Side-chain substitutions in a minibinder against an ABM domain protein

The starting design is a 64-residue minibinder that lays two helices and a loop against an ABM domain-containing protein from Actinomycetes. The structures described here are computed, and every effect on binding is a judgement drawn from a modelled interface rather than a measurement.

Target sequence: MAVVRTTRFQVDPEVVDEFLRRRAVMIDTLRQAFPGLVQARLARVDERTWVDTWLWESAEHVQAALGGAATIPAVPAAFELVSDAEAEQAEVVDAR

Starting design: MSVREQIVRIARRVLRSYRRLRREARRGSRRAARRARRKRRHLEFLLSEFPEYMPEEVLEVLRQ

The two are predicted to dock like this:
Amino acid sequence: MAVVRTTRFQVDPEVVDEFLRRRAVMIDTLRQAFPGLVQARLARVDERTWVDTWLWESAEHVQAALGGAATIPAVPAAFELVSDAEAEQAEVVDAR
Amino acid sequence: MSVREQIVRIARRVLRSYRRLRREARRGSRRAARRARRKRRHLEFLLSEFPEYMPEEVLEVLRQ
Repeated sequence: MAVVRTTRFQVDPEVVDEFLRRRAVMIDTLRQAFPGLVQARLARVDERTWVDTWLWESAEHVQAALGGAATIPAVPAAFELVSDAEAEQAEVVDAR
Repeated sequence: MSVREQIVRIARRVLRSYRRLRREARRGSRRAARRARRKRRHLEFLLSEFPEYMPEEVLEVLRQ
């Protein structure tokens, strides 16, 4: 069953371009290493606040990626630029 | 620098900010109290993403 992980966080406007570059590397690396990431969509709420929504094919795919993400330098590199991060995971029950 | 060291560094940075804001909150700042809660949630996020690498001092704070 598909799942969505949603992360909300702050990024200093002065480092947004660098954050986007690091996020792209992180996503590209994760996709090369782990199957199941269907879509990653980053949306801006205001000058500092962002919501990042990652759609995965299953919770099992998420668990495998989380277990391995700690070995990928691009992951902490991206997280270095965010503050006040929080996340939740939800099952997809309807998609159109 | 290893991935573990990078994660520990990030976690400790958030923890230092949390402790500073907690001190300001104890002196009466409601804004600092709100910001401290956001830092605590960030530490919880890091624990959920990187449980194997969380420093003991972070774990101690989250047990409180």

On the binder's first helix, Val3, Gln6, Ile7 and Ile10 gather around target Pro76, while Arg9 and Arg13 pair with target Glu80. On the second, Arg38, Lys39, Arg41 and His42 follow the target from Ser83 to Glu86, Phe45 lies between target Phe79 and the neighbouring strands, and Glu49 reaches target Arg5. In the loop, Phe50 and Tyr53 rest on target Ala70. Each trial modifies the best design so far, called the incumbent, and is compared with it.

The first trial, V3I with F45I, is predicted to destabilize the complex greatly. Binder Val3 normally fits against target Ala70 to Pro73, and Phe45 covers target Thr7, Phe79 and Ala85 to Ala87. Isoleucine may crowd the first site or underfill the second, but the variant cannot be placed reliably, and the starting design stays.

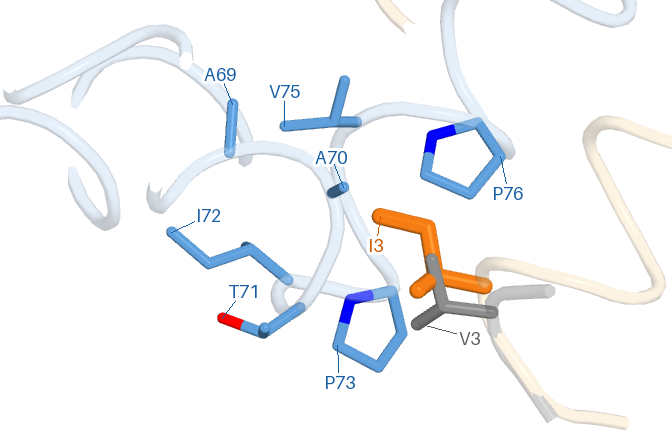
V3I is laid onto the earlier pose near target Ala70, Pro73 and Pro76, with the old side chain gray, the new one orange and target residues blue. Each close-up shows one of several predicted models, with close polar atoms joined by dashes; the discussion ignores those that don't recur across predictions.

Q6A with E44Q is expected to help, and becomes the incumbent. Binder Ala6 keeps the contact with target Pro76, suggesting that a methyl group suffices against this nonpolar ring. Position 44, on the second helix, has no lasting contact before or after. Binder Tyr53 also gains a hydrogen bond to the backbone of target Ala70, though neither substitution can be credited alone.

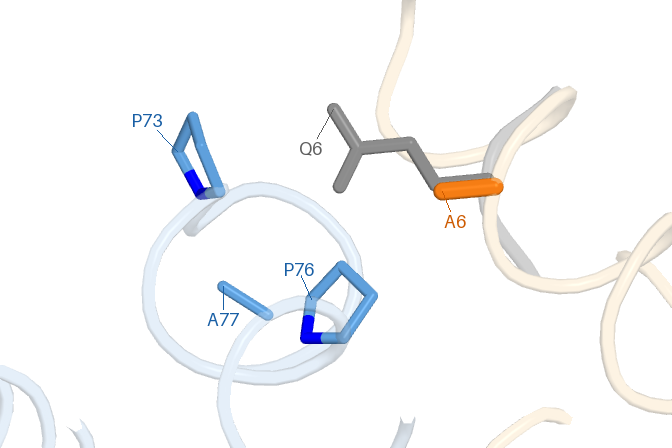
Q6A is shown with target Pro73, Pro76 and Ala77.

With K39R, H42Y and E49N, predicted affinity is much lower. No dependable binding arrangement emerges. Arginine retains the charge facing target Asp84, but tyrosine may be too large where binder His42 hydrogen-bonds to that residue's backbone, and neutral asparagine cannot keep the salt bridge to target Arg5.

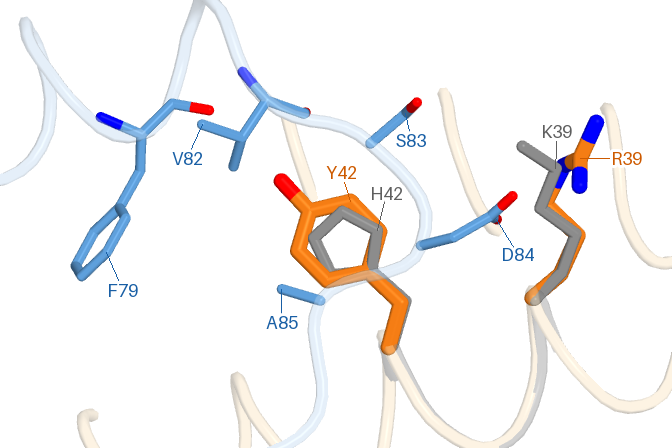
H42Y and K39R are superimposed on the earlier pose beside target Ser83, Asp84 and Ala85.

Combining R13W, F45Y and Y53S is expected to hurt badly. The binder's position becomes uncertain, so the causes are conjectural. Tryptophan removes a charge paired with target Glu80, serine gives up the ring on target Ala70, and tyrosine brings a hydroxyl into the largely nonpolar site by target Phe79.

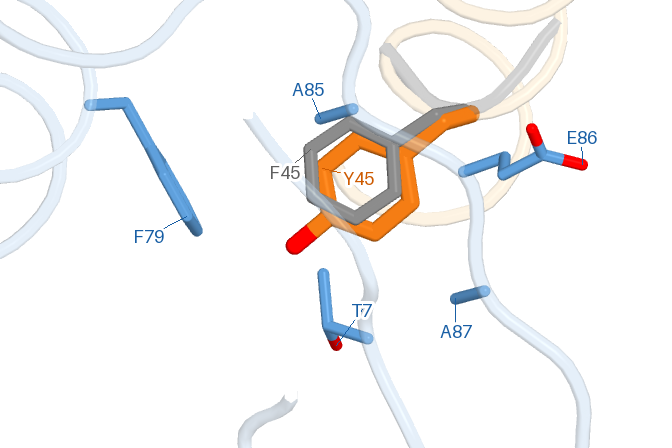
F45Y is laid onto the earlier pose among target Thr7, Phe79 and Ala87.

The trial of I7V, R41K and E49W is predicted to diminish binding sharply. It shortens the side chains touching target Pro76 and Glu86 and replaces the acidic partner of target Arg5 with a bulky ring. Without a trustworthy model of the complex, the responsible change is unclear.

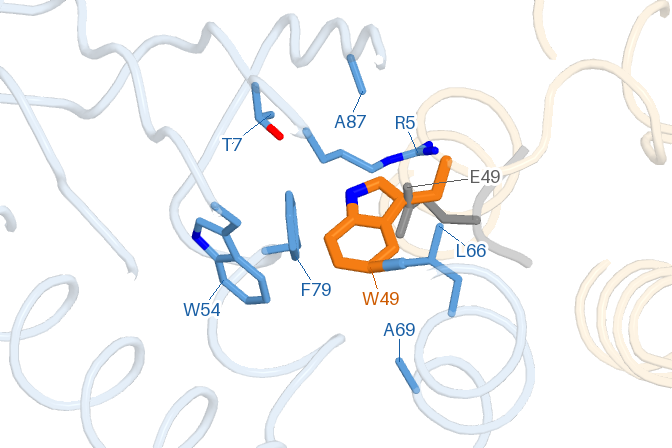
E49W appears with target Arg5, Trp54, Leu66 and Phe79.

R37E, E49Y and Y53F together are predicted to stabilize the complex, and all are carried forward. Binder Tyr49 trades the salt bridge with target Arg5 for a hydrogen bond and lies against target Arg5, Leu66 and Phe79. This added nonpolar contact plausibly contributes, although it is not tested alone. Binder Phe53 still touches target Ala70 without the former hydrogen bond, and position 37 remains out of contact.

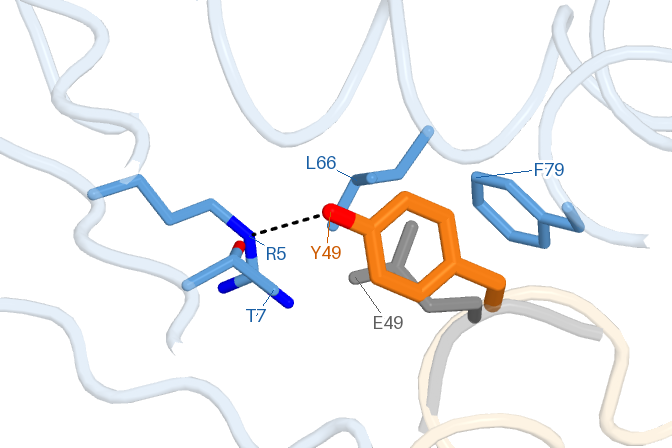
E49Y is shown among target Arg5, Thr7, Leu66 and Phe79.

Predicted affinity is higher with R31E, S48E and E52A, which give the new incumbent. Binder Ser48 only grazes target Arg5, whereas the longer, negatively charged Glu48 forms a salt bridge with it. The second helix now supplies both this charge pair and the packing of Tyr49. Positions 31 and 52 make no persistent contact, so any contribution from them is probably indirect.

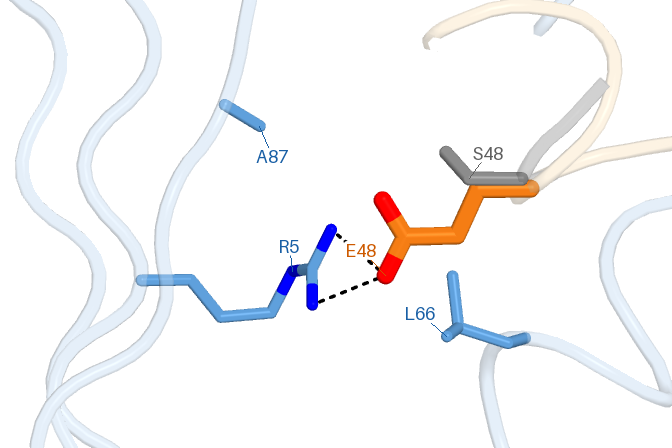
S48E is drawn beside target Arg5, Leu66 and Ala87.

E48A, Y49E and F53Y leave predicted binding essentially unchanged, and the incumbent stays. The salt bridge to target Arg5 moves from binder position 48 to 49, which gives up its packing on target Leu66 and Phe79. Meanwhile, binder Tyr53 regains its backbone hydrogen bond and Val3 picks up target Thr71 and Ile72. The gains and losses appear to balance.

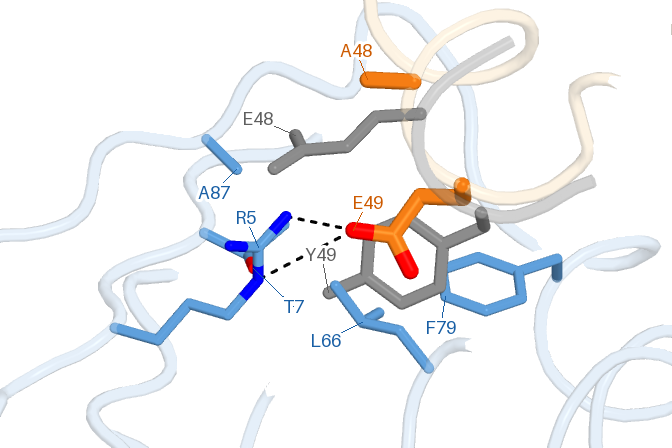
Y49E and E48A appear with target Arg5, Leu66 and Phe79.

V3F, K39H and Y49E are predicted to destabilize the complex severely. Binder Phe3 reaches target Ala69, Ile72 and Val75, but Phe50 loses target Ala69 and Ala70, as though displaced by the new ring. Binder His39 scarcely meets target Asp84, where lysine made a salt bridge, and Glu49 again exchanges packing for a pairing with target Arg5.

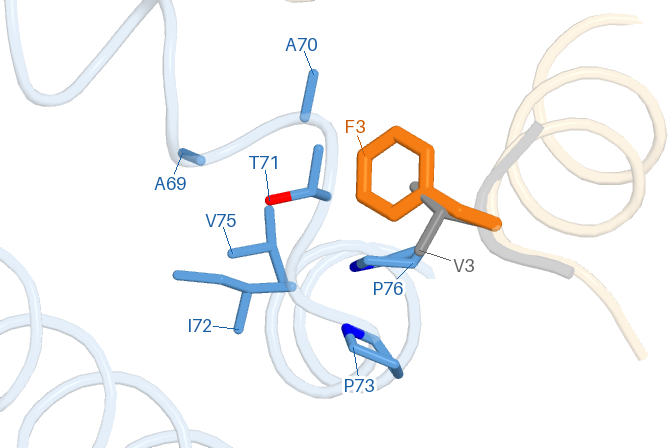
V3F is shown against target Ala69, Ala70, Ile72, Val75 and Pro76.

E24R, R27A and L47H are expected to make little difference and are not retained. None of these helical positions engages the target steadily before or after substitution, which is consistent with the neutral result.

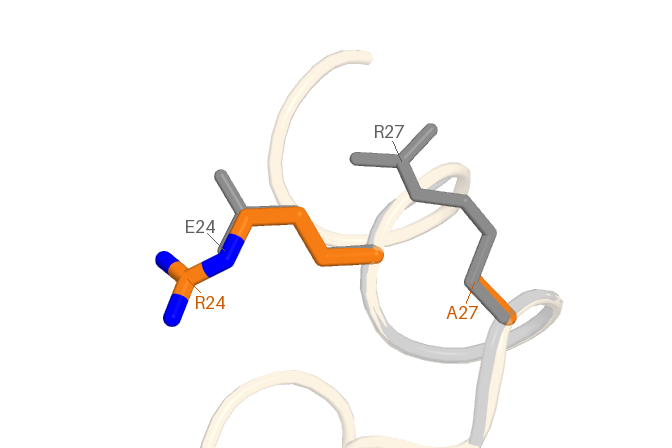
E24R and R27A are shown with no target residue near enough to draw.

For V3F, R38H and F45N, predicted affinity is far lower. The binder has no well-defined placement. Histidine probably forfeits the salt bridge from binder Arg38 to target Asp84, small, polar asparagine is a poor replacement for the broad ring of Phe45, and Phe3 may again crowd its neighbours.

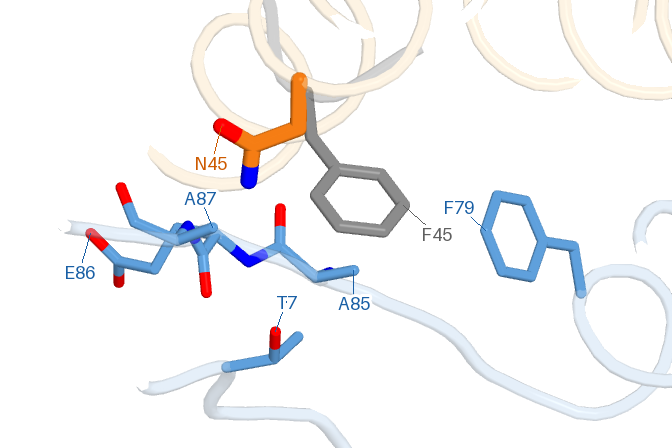
F45N is overlaid on the earlier pose near target Thr7, Phe79 and Ala87.

The set H42L, F45H and F53Q is expected to hurt greatly. Leucine cannot make the side-chain hydrogen bond of binder His42, and the other substitutions put polar groups where phenyl rings cover target Phe79 and Ala70. Any of these could explain why no convincing complex is modelled.

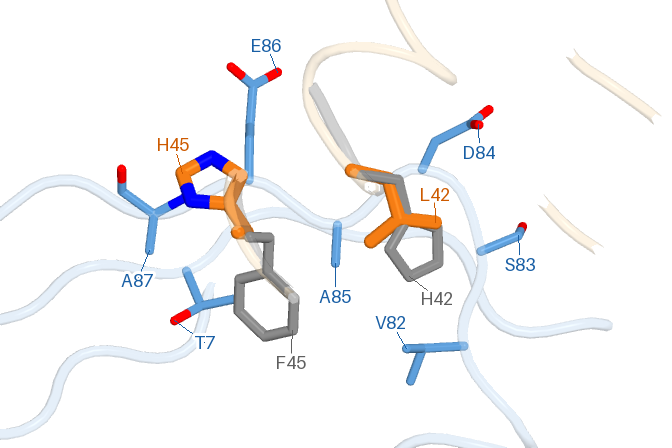
F45H and H42L are laid onto the earlier pose by target Thr7 and Val82 to Ala87.

R9Y, R13Y and H42N are predicted to diminish binding markedly. The first helix loses both positive charges facing target Glu80, and asparagine, although able to hydrogen-bond, may lack the reach and packing of histidine near target Asp84. The new contacts cannot be assigned with confidence.

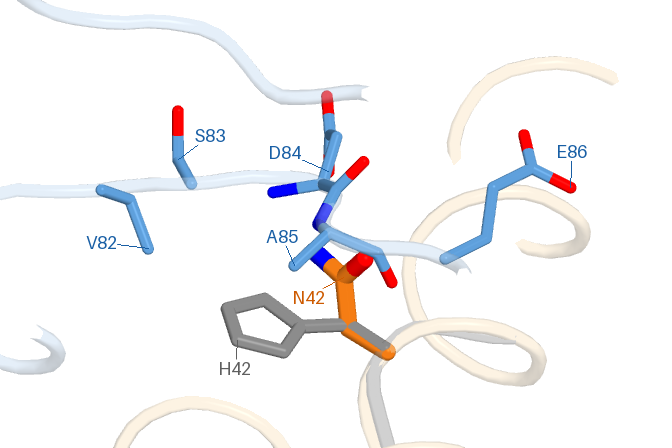
H42N is superimposed on the earlier pose alongside target Ser83, Asp84 and Ala85.

I10S with R13E gives a much lower predicted affinity. Binder Ile10 lies against target Pro76, Phe79 and Glu80, and Arg13 hydrogen-bonds to the backbone of that glutamate, but neither replacement holds a contact. Lost nonpolar packing and charge repulsion are likely causes, and a new hydrogen bond from binder His42 to the backbone of target Ala85 does not compensate.

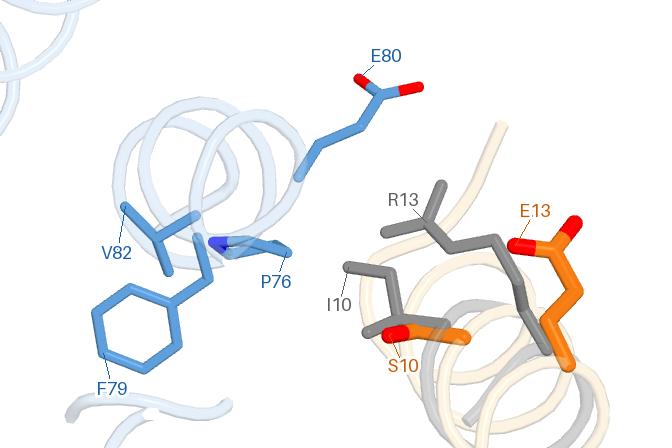
I10S and R13E are shown with target Pro76, Phe79 and Glu80.

H42K, E48W and F53K are predicted to destabilize the complex strongly. Flexible, charged lysines replace the rings against target Asp84 and Ala70, and tryptophan cannot form the salt bridge to target Arg5. The variant's orientation is too uncertain to tell these effects apart.

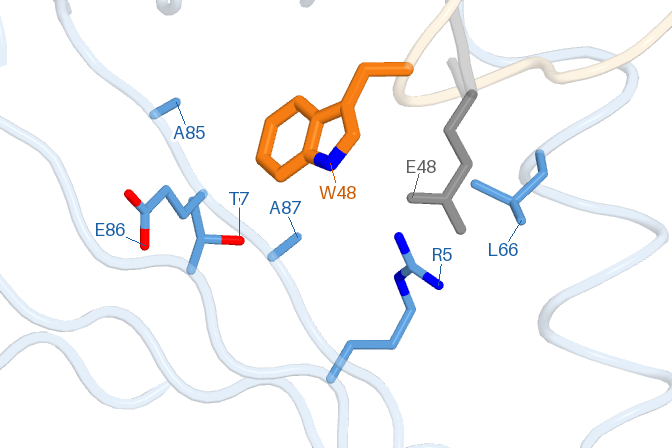
E48W appears near target Arg5, Thr7, Leu66 and Ala87.

Introducing E31R, H42T and E48A is expected to hurt severely, and leaves the binding geometry unresolved. Binder position 31 held arginine in earlier incumbents, so suspicion falls on the other substitutions. Threonine may be too short to reach the backbone of target Asp84, and this time no Glu49 on the binder takes over the pairing with target Arg5.

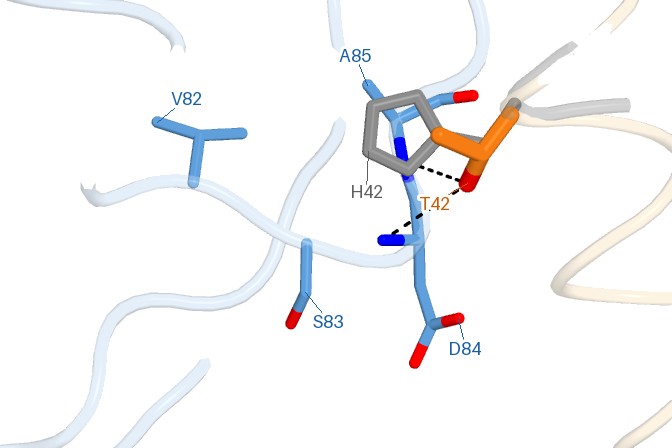
H42T is laid onto the earlier pose next to target Val82 to Ala85.

A6W, R13L and E48D are predicted to diminish binding. Binder Trp6 spreads across target Pro76, Ala77 and Glu80 and hydrogen-bonds to the glutamate. However, Leu13 loses the backbone bond to target Glu80, the shorter Asp48 no longer holds target Arg5, and Ile10 and Phase45 each lose some packing. These losses seem to outweigh the added surface.

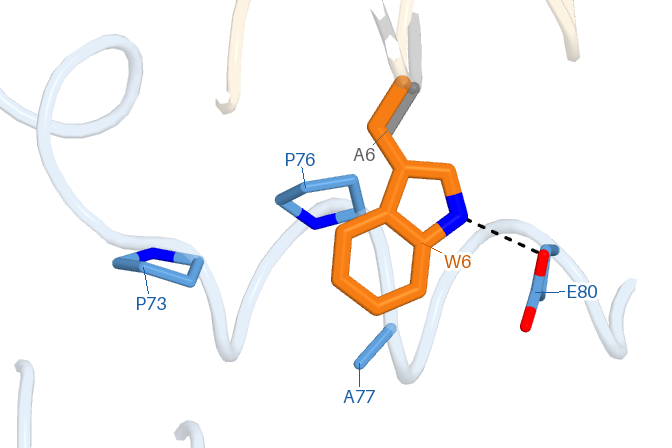
A6W is shown with target Pro73, Pro76, Ala77 and Glu80.

The best design overall comes from the seventh trial. It carries Q6A, R31E, R37E, E44Q, S48E, E49Y, E52A and Y53F, and its predicted binding is far better than that of the start, with a confidently modelled interface.

Final design: MSVREAIVRIARRVLRSYRRLRREARRGSREAARRAERKRRHLQFLLEYFPAFMPEEVLEVLRQ

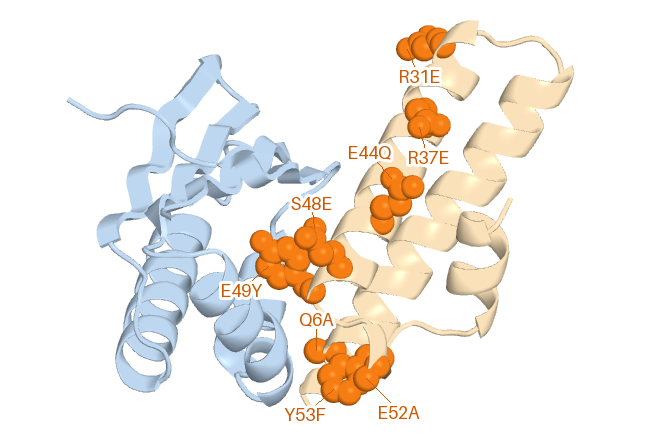
The final complex is shown with the target pale blue, the binder pale orange and the side chains that differ from the start as orange spheres.

The predictions favor a nonpolar centre bordered by complementary charges, although every trial combines substitutions and individual preferences remain inferences. On the binder, compact Val3, Ala6, Ile7 and Ile10 suit the surface around target Pro76, while Phe45, Phe50 and an aromatic residue at 53 cover the patch from target Phe79 to Ala70. Basic side chains are favored at 9 and 13, facing target Glu80, and at 38 and 39, facing target Asp84, whose backbone bonds to binder His42. Target Arg5 is well served by glutamate at binder position 48 or 49, with the former leaving Tyr49 free to pack on target Leu66 and Phe79. The predictions argue against enlarging binder Val3, making Ile10 small and polar, or replacing Arg13, His42 or Phe45, since every variant that includes such a change fares worse.